# Mutating a nanobody against ParE

The target was the plasmid stabilization system protein ParE from Burkholderiaceae: MGQAKLKLLILEEAQEDTKDLCRYILRSFSAETWKQTSAELAVTFGNIRQFPQSGYVPAELSDFGCLNFREALSGRNRAIYGVCDDAIYIHFVTDTRRDLRTLLQKRLLRSRW

The starting nanobody, numbered sequentially along its chain, was: QVQLVETGGGLVQAGGSLRLSCAASGSTSNLFGMGWFRQAPGKEREFVATIDTLFDNTYYADSVKGRFTISRDNGKNMVYLQMHSLKPEDTAIYYCAASDELRSFRAEDYDYWGQGTQVTVSS

Folding the sequences together gives this model.
Amino acid sequence: MGQAKLKLLILEEAQEDTKDLCRYILRSFSAETWKQTSAELAVTFGNIRQFPQSGYVPAELSDFGCLNFREALSGRNRAIYGVCDDAIYIHFVTDTRRDLRTLLQKRLLRSRW
Amino acid sequence: QVQLVETGGGLVQAGGSLRLSCAASGSTSNLFGMGWFRQAPGKEREFVATIDTLFDNTYYADSVKGRFTISRDNGKNMVYLQMHSLKPEDTAIYYCAASDELRSFRAEDYDYWGQGTQVTVSS
Repeated sequence: MGQAKLKLLILEEAQEDTKDLCRYILRSFSAETWKQTSAELAVTFGNIRQFPQSGYVPAELSDFGCLNFREALSGRNRAIYGVCDDAIYIHFVTDTRRDLRTLLQKRLLRSRW
Repeated sequence: QVQLVETGGGLVQAGGSLRLSCAASGSTSNLFGMGWFRQAPGKEREFVATIDTLFDNTYYADSVKGRFTISRDNGKNMVYLQMHSLKPEDTAIYYCAASDELRSFRAEDYDYWGQGTQVTVSS
């Protein structure tokens, strides 16, 4: 009966991605552009929570058999997320043109020690 | 495990101003929405304003737009509701609330609640 929405957890590194995006947009464009971009991201996170299976596997990850992640588009950006057990984890927020393989490798090299 | 404590309520003349504060403590790292609800005697609790903690986007009920401003202090886990041009119909108990959603306008989507602070606006 009526399924409760899964928890959506924005990982600390993804939160830093949004801060980086904010700084880039304010420097290179405008506060108005940031307001539009952040509003689109908030809608995208809501959509992910409501329909977690609707995202697609990013093409550059599917070629390596990395099917654990999905992407949801948000204007020129995308949120990369995974569903594990009873939660949704936002791993990346990045421009759609950035190579996720490179970002993933950098995150693994920086992972907790 | 999250505690919310409101301050700043009181009695004010119509047209006056008040500033409510909400201090959050405990395990707050996954709270992405913080906001204010109010409840007048004999009425349902209603949405007033919310702010997300990731982007600082703000949202207001139509009845308070232009008169109330929600804001937060990143370093102190504080959320504020600045109220101007208060009317007798703003009289209510004001509750601070917190959610794991960035944007929600329904009380049932908020997991944590303060005890409330009384705001009374006299004509």

None of these binders was made or assayed, so all structures and effects on binding are predictions.

## Candidate 1: L54I

In the nanobody's CDR2, L54 packed against Q15 on a ParE helix. Replacing it with isoleucine was predicted to be neutral, and the starting design remained the template.

I54 reached ParE I10 and T18 as well as Q15. Elsewhere, nanobody N57 gained a hydrogen bond to the backbone of ParE S38, while D100 stopped packing on ParE K7. These gains and losses may have offset each other.

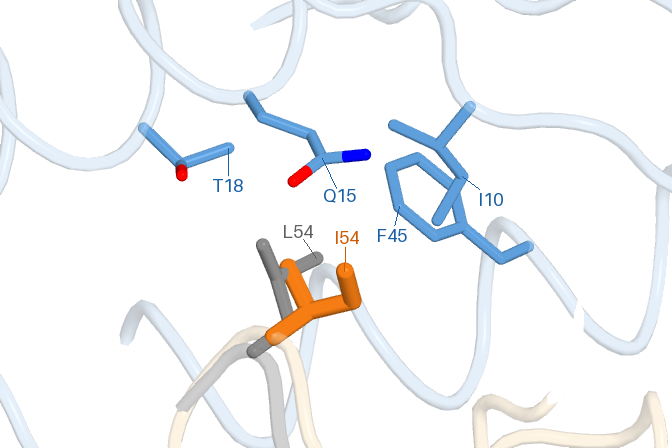
L54I is shown beside ParE I10, Q15, T18 and F45, with the old side chain gray, the new one orange and target residues blue. Each close-up shows one of several predicted models, with close polar atoms joined by dashes; only those that persist from model to model count as bonds in the text.

## Candidate 2: R103W

R103, in CDR3, only grazed ParE V43. The mutation to tryptophan was predicted to impair binding severely and was discarded.

The candidate could not be placed reliably on the target, and so slight an original contact does not explain why. The rigid indole may have crowded the interface, or the arginine may have supported the shape of its loop.

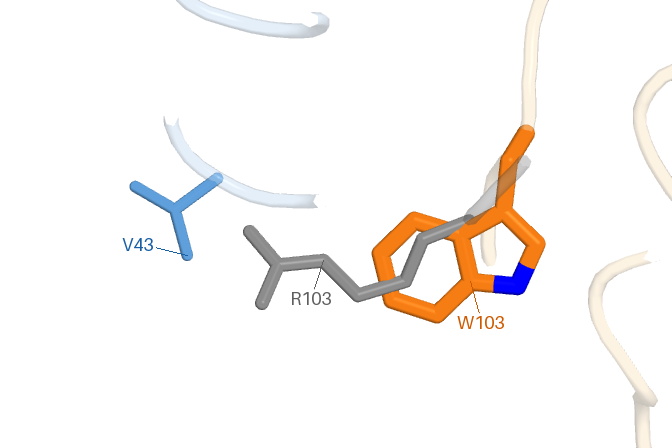
R103W is overlaid on the template's pose near ParE V43.

## Candidate 3: L102Y and R103T

This candidate changed L102, which packed on ParE I10 and F45, together with R103 at the edge of ParE V43. The pair was predicted to be strongly deleterious, and neither mutation was kept.

No dependable binding mode emerged. Tyrosine would bring a hydroxyl to a hydrophobic patch, and threonine would remove a long, charged side chain, but the two effects could not be separated.

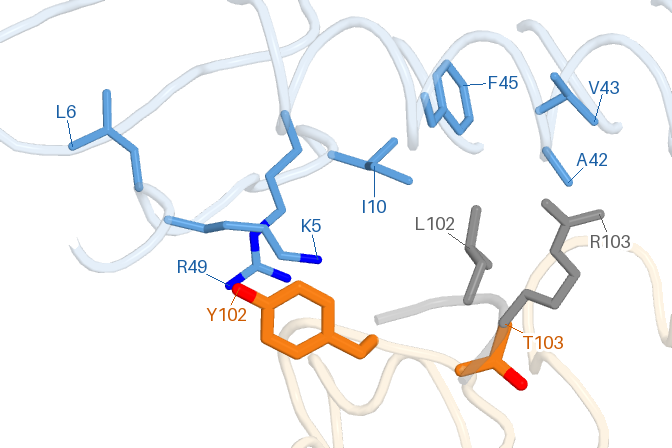
L102Y and R103T are overlaid on the template's pose near ParE I10, A42, V43 and F45.

## Candidate 4: F55I and N57G

The CDR2 residue F55 lay against a broad helical surface formed by ParE T18, W34, S38, L41, A42 and F45. Nearby N57 just brushed ParE S38 and A39. Together, F55I and N57G were predicted to weaken binding greatly, leaving the template unchanged.

The model could not settle on a complex. Isoleucine probably could not cover the surface that the aromatic ring had, although the added flexibility of glycine may also have mattered.

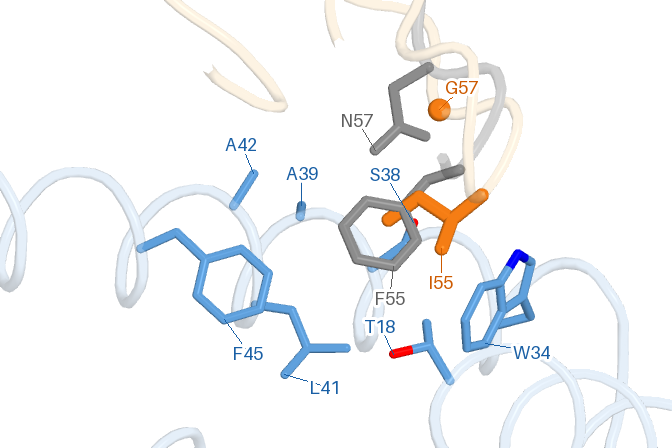
F55I and N57G are shown with ParE T18, W34, S38, A39, L41, A42 and F45.

## Candidate 5: L54S

Serine was substituted for L54, the nanobody residue resting on ParE Q15. This mutation was predicted to be highly deleterious and was dropped.

Its position on ParE was uncertain. Since isoleucine had been tolerated, the likely problem was that small, polar serine offered too little nonpolar surface beside F55.

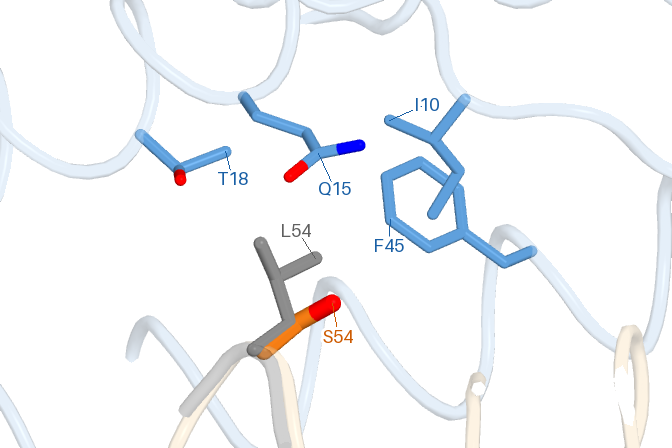
L54S is overlaid on the template's pose beside ParE I10, Q15, T18 and F45.

## Candidate 6: L54Y

The same leucine, with its contact to ParE Q15, was next changed to tyrosine. Binding was predicted to be essentially unchanged, so the template stood.

Y54 packed on ParE I10, Q15, T18 and F45 and hydrogen-bonded to T18. Nanobody F32 also reached ParE L8, L102 reached ParE A42, and D100 gained a backbone hydrogen bond with ParE R49. The position evidently had room for a ring, but the contacts do not explain why the richer interface brought no advantage.

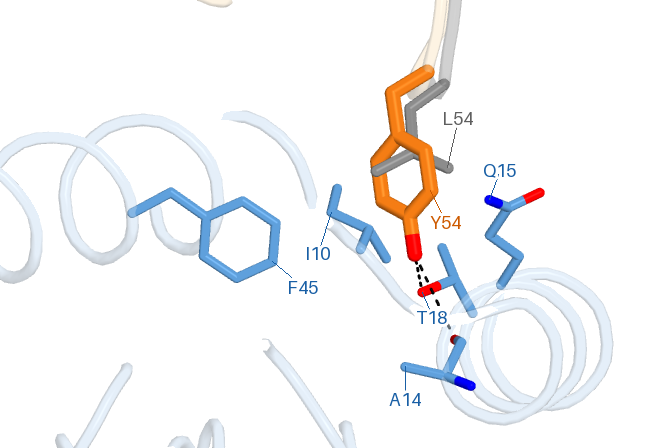
L54Y is shown with ParE I10, A14, Q15, T18 and F45.

## Candidate 7: N30L

In CDR1, N30 packed against L9 on a ParE strand. Leucine in its place was predicted to weaken binding and was not adopted.

No trustworthy pose was obtained. Pairing two leucines might seem favorable, but the mutation also removed an amide that may have helped organize the loop or interact with solvent.

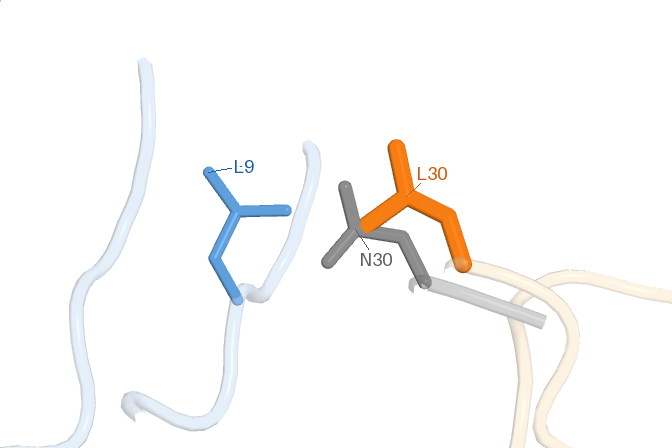
N30L is shown next to ParE L9.

## Candidate 8: N57P

N57, in marginal contact with ParE S38 and A39, was mutated to proline. The change was predicted to impair binding markedly, and the template was retained.

The resulting complex was poorly defined. Proline restricts the backbone and lacks an amide hydrogen, so it may have distorted the loop carrying L54 and F55.

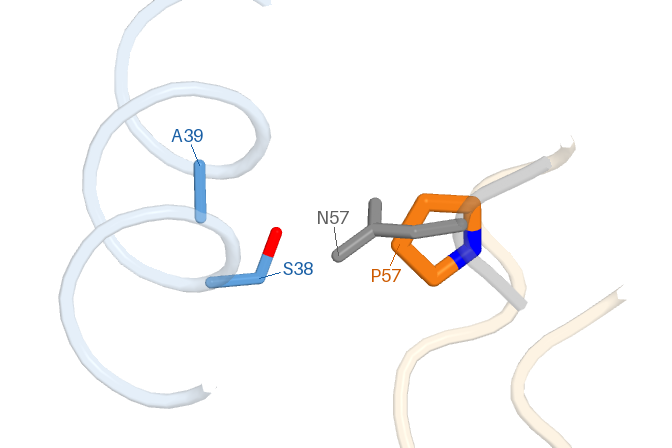
N57P is shown beside ParE S38 and A39.

## Candidate 9: F55N

Asparagine replaced F55, whose ring contacted ParE T18, W34, S38, L41, A42 and F45. Even as a single mutation, this was predicted to weaken binding drastically, and it was set aside.

The nanobody no longer had a convincing placement. A short, polar amide would poorly replace a ring against this largely nonpolar surface, which suggested that F55 was an anchor.

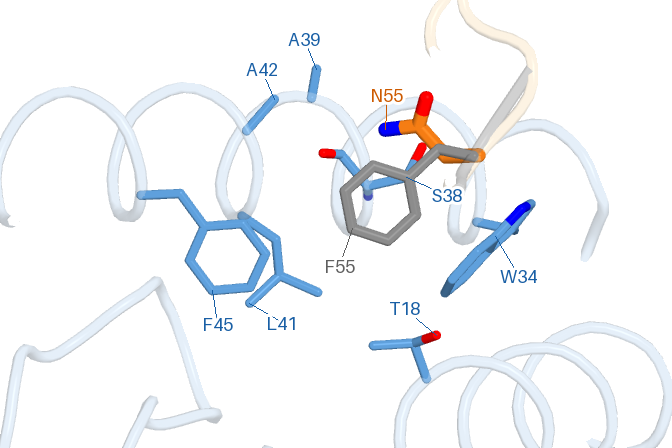
F55N is overlaid on the template's pose among ParE T18, W34, S38, L41, A42 and F45.

## Candidate 10: L54P and E101S

Here L54, which touched ParE Q15, became proline, and E101 became serine. The CDR3 glutamate had formed salt bridges with ParE K5 and R49 and packed on R49. The combination was predicted to be severely deleterious and was not carried forward.

There was no reliable structure to inspect. Proline could have strained CDR2, while serine removed the charge facing the target's basic residues; either or both could have been responsible.

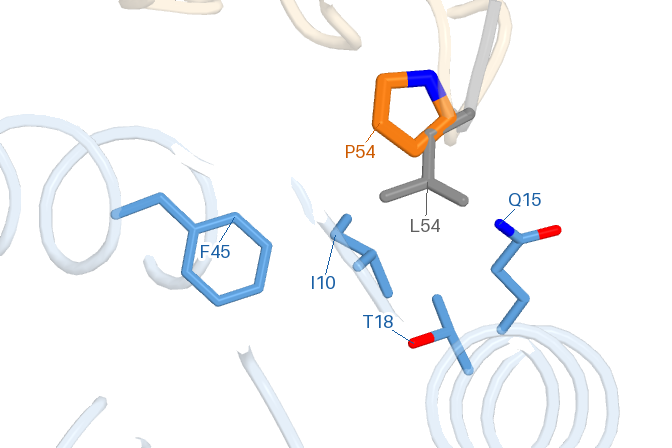
The L54P mutation of this pair is shown with ParE I10, Q15, T18 and F45.

## Candidate 11: N57Q

Glutamine lengthened N57, which lay at the fringe of ParE S38 and A39, by one methylene group. This mutation was predicted to impair binding, so asparagine stayed.

The binding mode became doubtful. Because the amide chemistry was preserved, the extra reach or flexibility may have fitted poorly beside the helix.

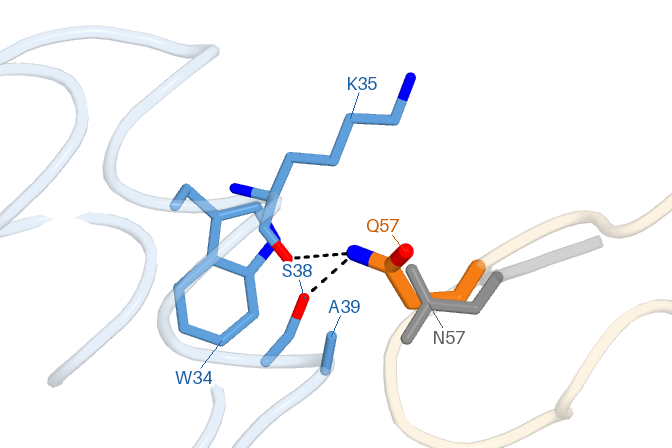
N57Q is shown near ParE W34, K35, S38 and A39.

## Candidate 12: N30Y

N30, the CDR1 neighbor of ParE L9, was changed to tyrosine. The substitution was predicted to be neutral and did not displace the template.

Y30 still packed on ParE L9. Nanobody L102 gained contact with ParE A42, and D100 lost its packing on ParE K7. Tyrosine was tolerated where leucine was not, so bulk alone was unlikely to be the obstacle; the position may have preferred a side chain with a polar group.

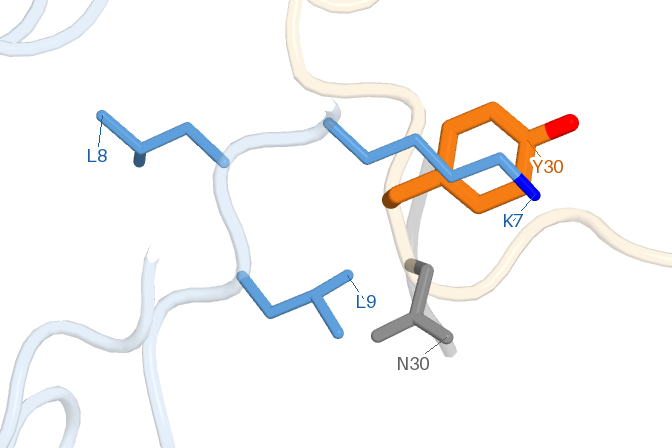
N30Y is shown with ParE K7, L8 and L9.

## Candidate 13: N30L and D100Q

N30L, at the contact with ParE L9, was combined with D100Q in CDR3. D100 had packed on ParE K7 and formed a salt bridge with ParE R49. The double mutation was predicted to be deleterious and was rejected.

Its pose was unresolved. Glutamine cannot form a salt bridge, but N30L alone had given a similar result, so the cost of losing that charge remained unknown.

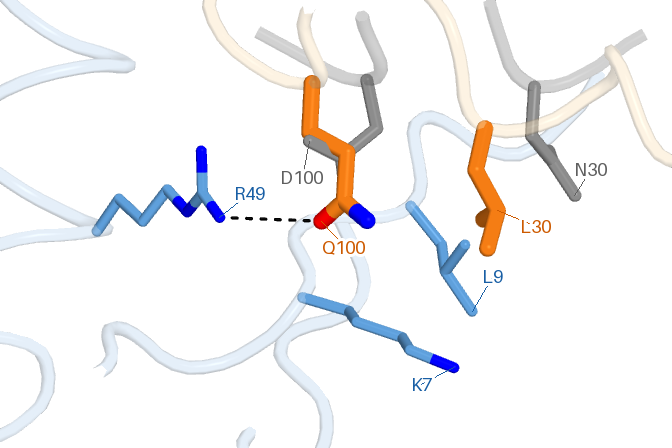
N30L and D100Q are shown with ParE K7, L9 and R49.

## Candidate 14: L54N and F55I

Adjacent CDR2 residues were changed together: L54, against ParE Q15, and F55, against the surface around ParE W34 and F45. L54N with F55I was predicted to impair binding profoundly, and the template again stayed.

No credible complex was found. The pair shrank the loop's hydrophobic face, consistent with the results for L54S and F55N, though neither mutation was isolated.

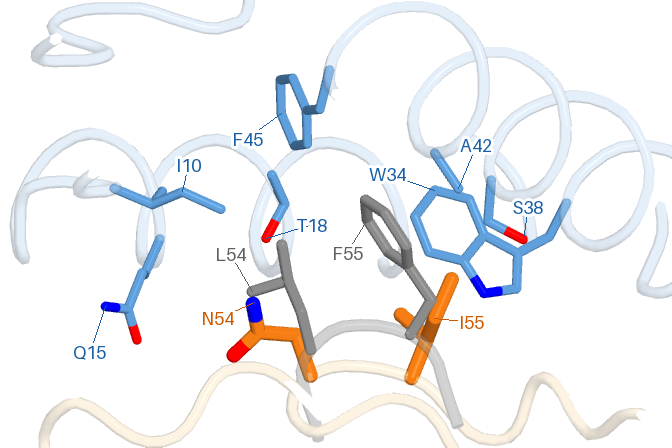
L54N and F55I are overlaid on the template's pose near ParE I10, Q15, T18, W34 and F45.

## Candidate 15: L54I and N57H

L54, packing on ParE Q15, became isoleucine, while N57, lightly touching ParE S38 and A39, became histidine. This pair was predicted to improve binding, and the candidate became the new template.

I54 again contacted ParE I10, Q15 and T18. H57 both packed on ParE S38 and hydrogen-bonded to it, and nanobody F32 gained contact with ParE L9. Since L54I alone had been neutral, histidine probably supplied the gain, perhaps with help from I54. Its compact ring could offer a packing surface and a polar atom with less flexibility than glutamine.

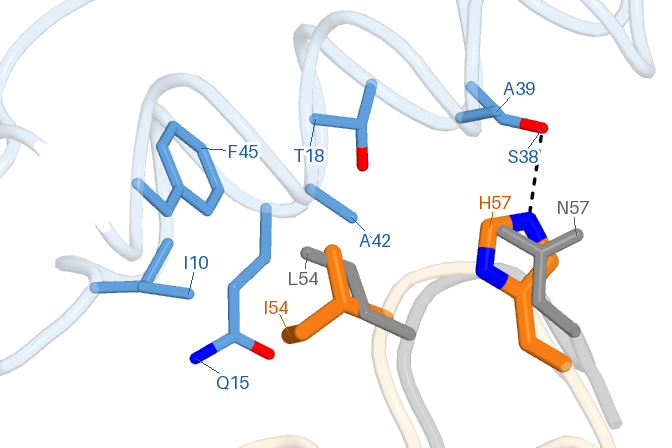
L54I and N57H are shown with ParE I10, Q15, T18, S38, A39 and F45.

## Candidate 16: L102F

In the new template, CDR3 residue L102 packed on ParE F45. Its mutation to phenylalanine was predicted to weaken binding, so leucine was kept.

F102 contacted ParE I10 as well as F45, and nanobody D100 gained a backbone hydrogen bond with ParE R49. However, D100 lost its packing and salt bridge with ParE K7, and E101 stopped packing on ParE R49. Accommodating the ring in this setting appeared to cost its acidic neighbors more than it returned.

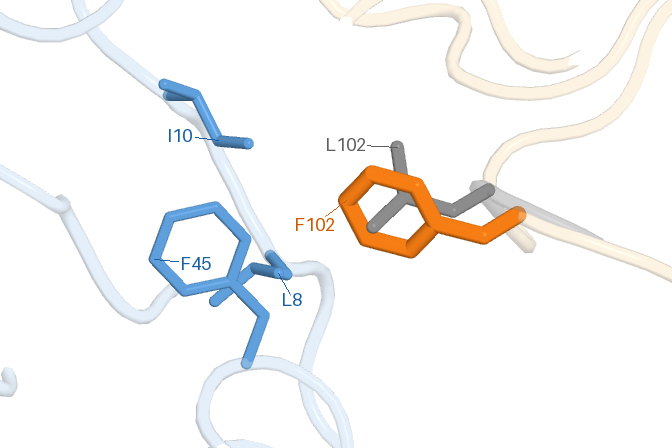
L102F is shown with ParE L8, I10 and F45.

## Candidate 17: F32N

F32, in CDR1, packed on L9 and I10 of the ParE strand. Exchanging it for asparagine was predicted to be beneficial, and the mutation joined I54 and H57 in the template.

N32 hydrogen-bonded to the backbone of ParE L8. Nanobody D100 did so too, while giving up its salt bridge with ParE K7. An exposed strand edge offers backbone groups that a phenyl ring cannot satisfy, so the small amide may have suited this site despite the hydrophobic side chains nearby.

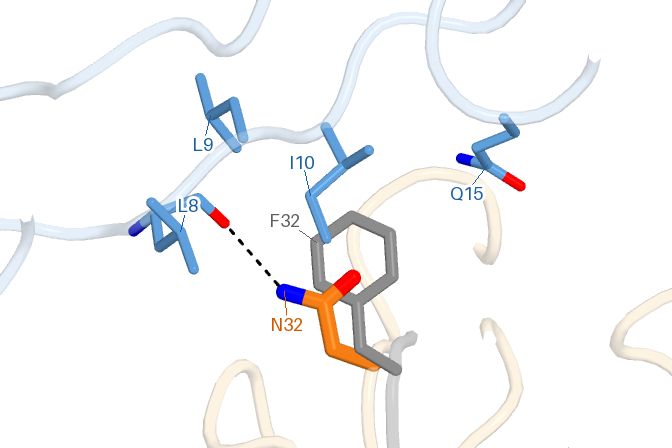
F32N is shown with ParE L8, L9, I10 and Q15.

## Candidate 18: L102F

L102 still packed on ParE F45 when phenylalanine was introduced into the template containing N32. In this background, L102F was predicted to strengthen binding, and it was incorporated into the template.

F102 packed on ParE L8, I10 and F45. It formed a backbone-to-backbone hydrogen bond with L8 and another backbone hydrogen bond involving ParE R49. CDR1 also adjusted: N32 switched its hydrogen bond from the backbone of ParE L8 to that of I10, and S29 gained packing and a hydrogen bond with ParE E12. Nanobody N30 lost its packing on ParE L9, and D100 lost its bond to ParE L8.

Only F32N distinguished this candidate from candidate 16. Removing the ring at 32 may have made room for one at 102, since both had contacted ParE I10.

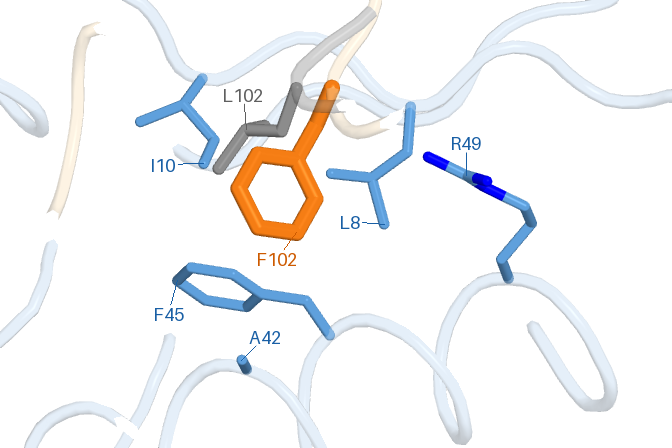
L102F is shown with ParE L8, I10, A42, F45 and R49, with the previous binder overlaid on the new pose.

## Candidate 19: E101D

E101, which now packed on ParE K7, was shortened to aspartate. The mutation was predicted to be neutral, and the template kept its glutamate.

D101 retained the K7 contact, formed salt bridges with ParE K5 and R49, and hydrogen-bonded to the backbone of ParE L8. Nanobody D109 also paired with ParE K5. The cost of stripping water from these charged groups may have cancelled their attraction.

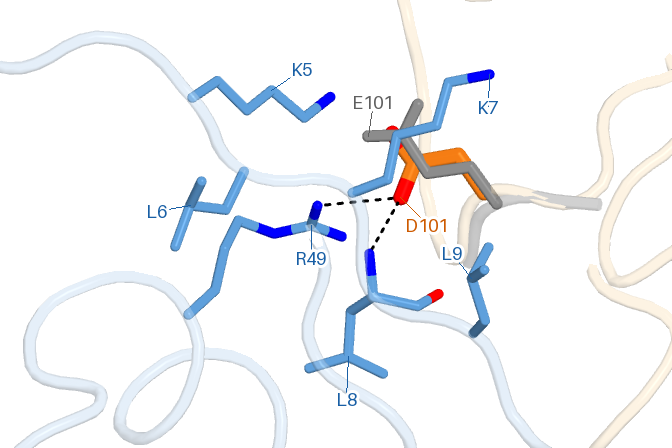
E101D is shown with ParE K5, K7, L8 and R49.

## The final design

Candidate 18, carrying F32N, L54I, N57H and L102F, was the best overall. It had a confidently modelled interface and was predicted to bind far more strongly than the starting nanobody.

Its sequence was: QVQLVETGGGLVQAGGSLRLSCAASGSTSNLNGMGWFRQAPGKEREFVATIDTIFDHTYYADSVKGRFTISRDNGKNMVYLQMHSLKPEDTAIYYCAASDEFRSFRAEDYDYWGQGTQVTVSS

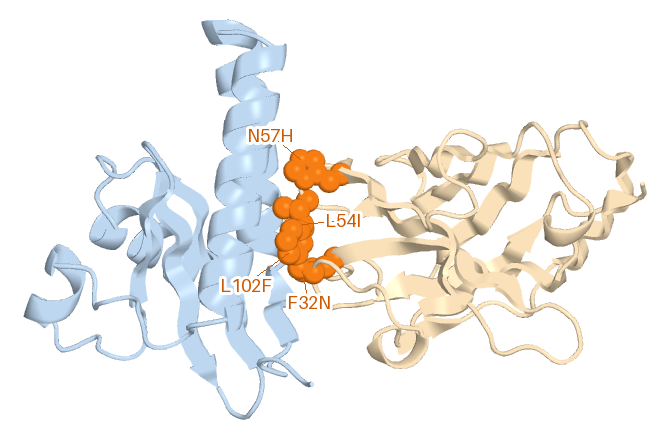
The final complex is shown with ParE pale blue, the nanobody pale orange and the mutated side chains as orange spheres.

## What ParE asked of a binder

The predictions favored a hydrophobic core with well-placed hydrogen bonds around it. In CDR2, F55 covered the ParE helical surface around W34, L41 and F45. Position 54 needed a sizeable, largely nonpolar side chain, with leucine, isoleucine and tyrosine all acceptable. Alongside I54, histidine at 57 suited ParE S38.

Along the ParE strand, the favored arrangement was a small amide at nanobody position 32, bonding to the target backbone, and phenylalanine at 102, packing on ParE L8, I10 and F45. That ring was predicted to help only once F32 had been replaced. Nanobody S29, N30 and L31 completed the interface with hydrogen bonds to ParE E12 and Q15. Either acidic residue served at 101, where additional salt bridges brought no predicted gain.

The predictions argued against small polar residues at 54 or 55, proline or glutamine at 57, and leucine at 30. They also favored leaving R103 alone: it made little contact with ParE, yet both candidates that replaced it were predicted to bind far more weakly.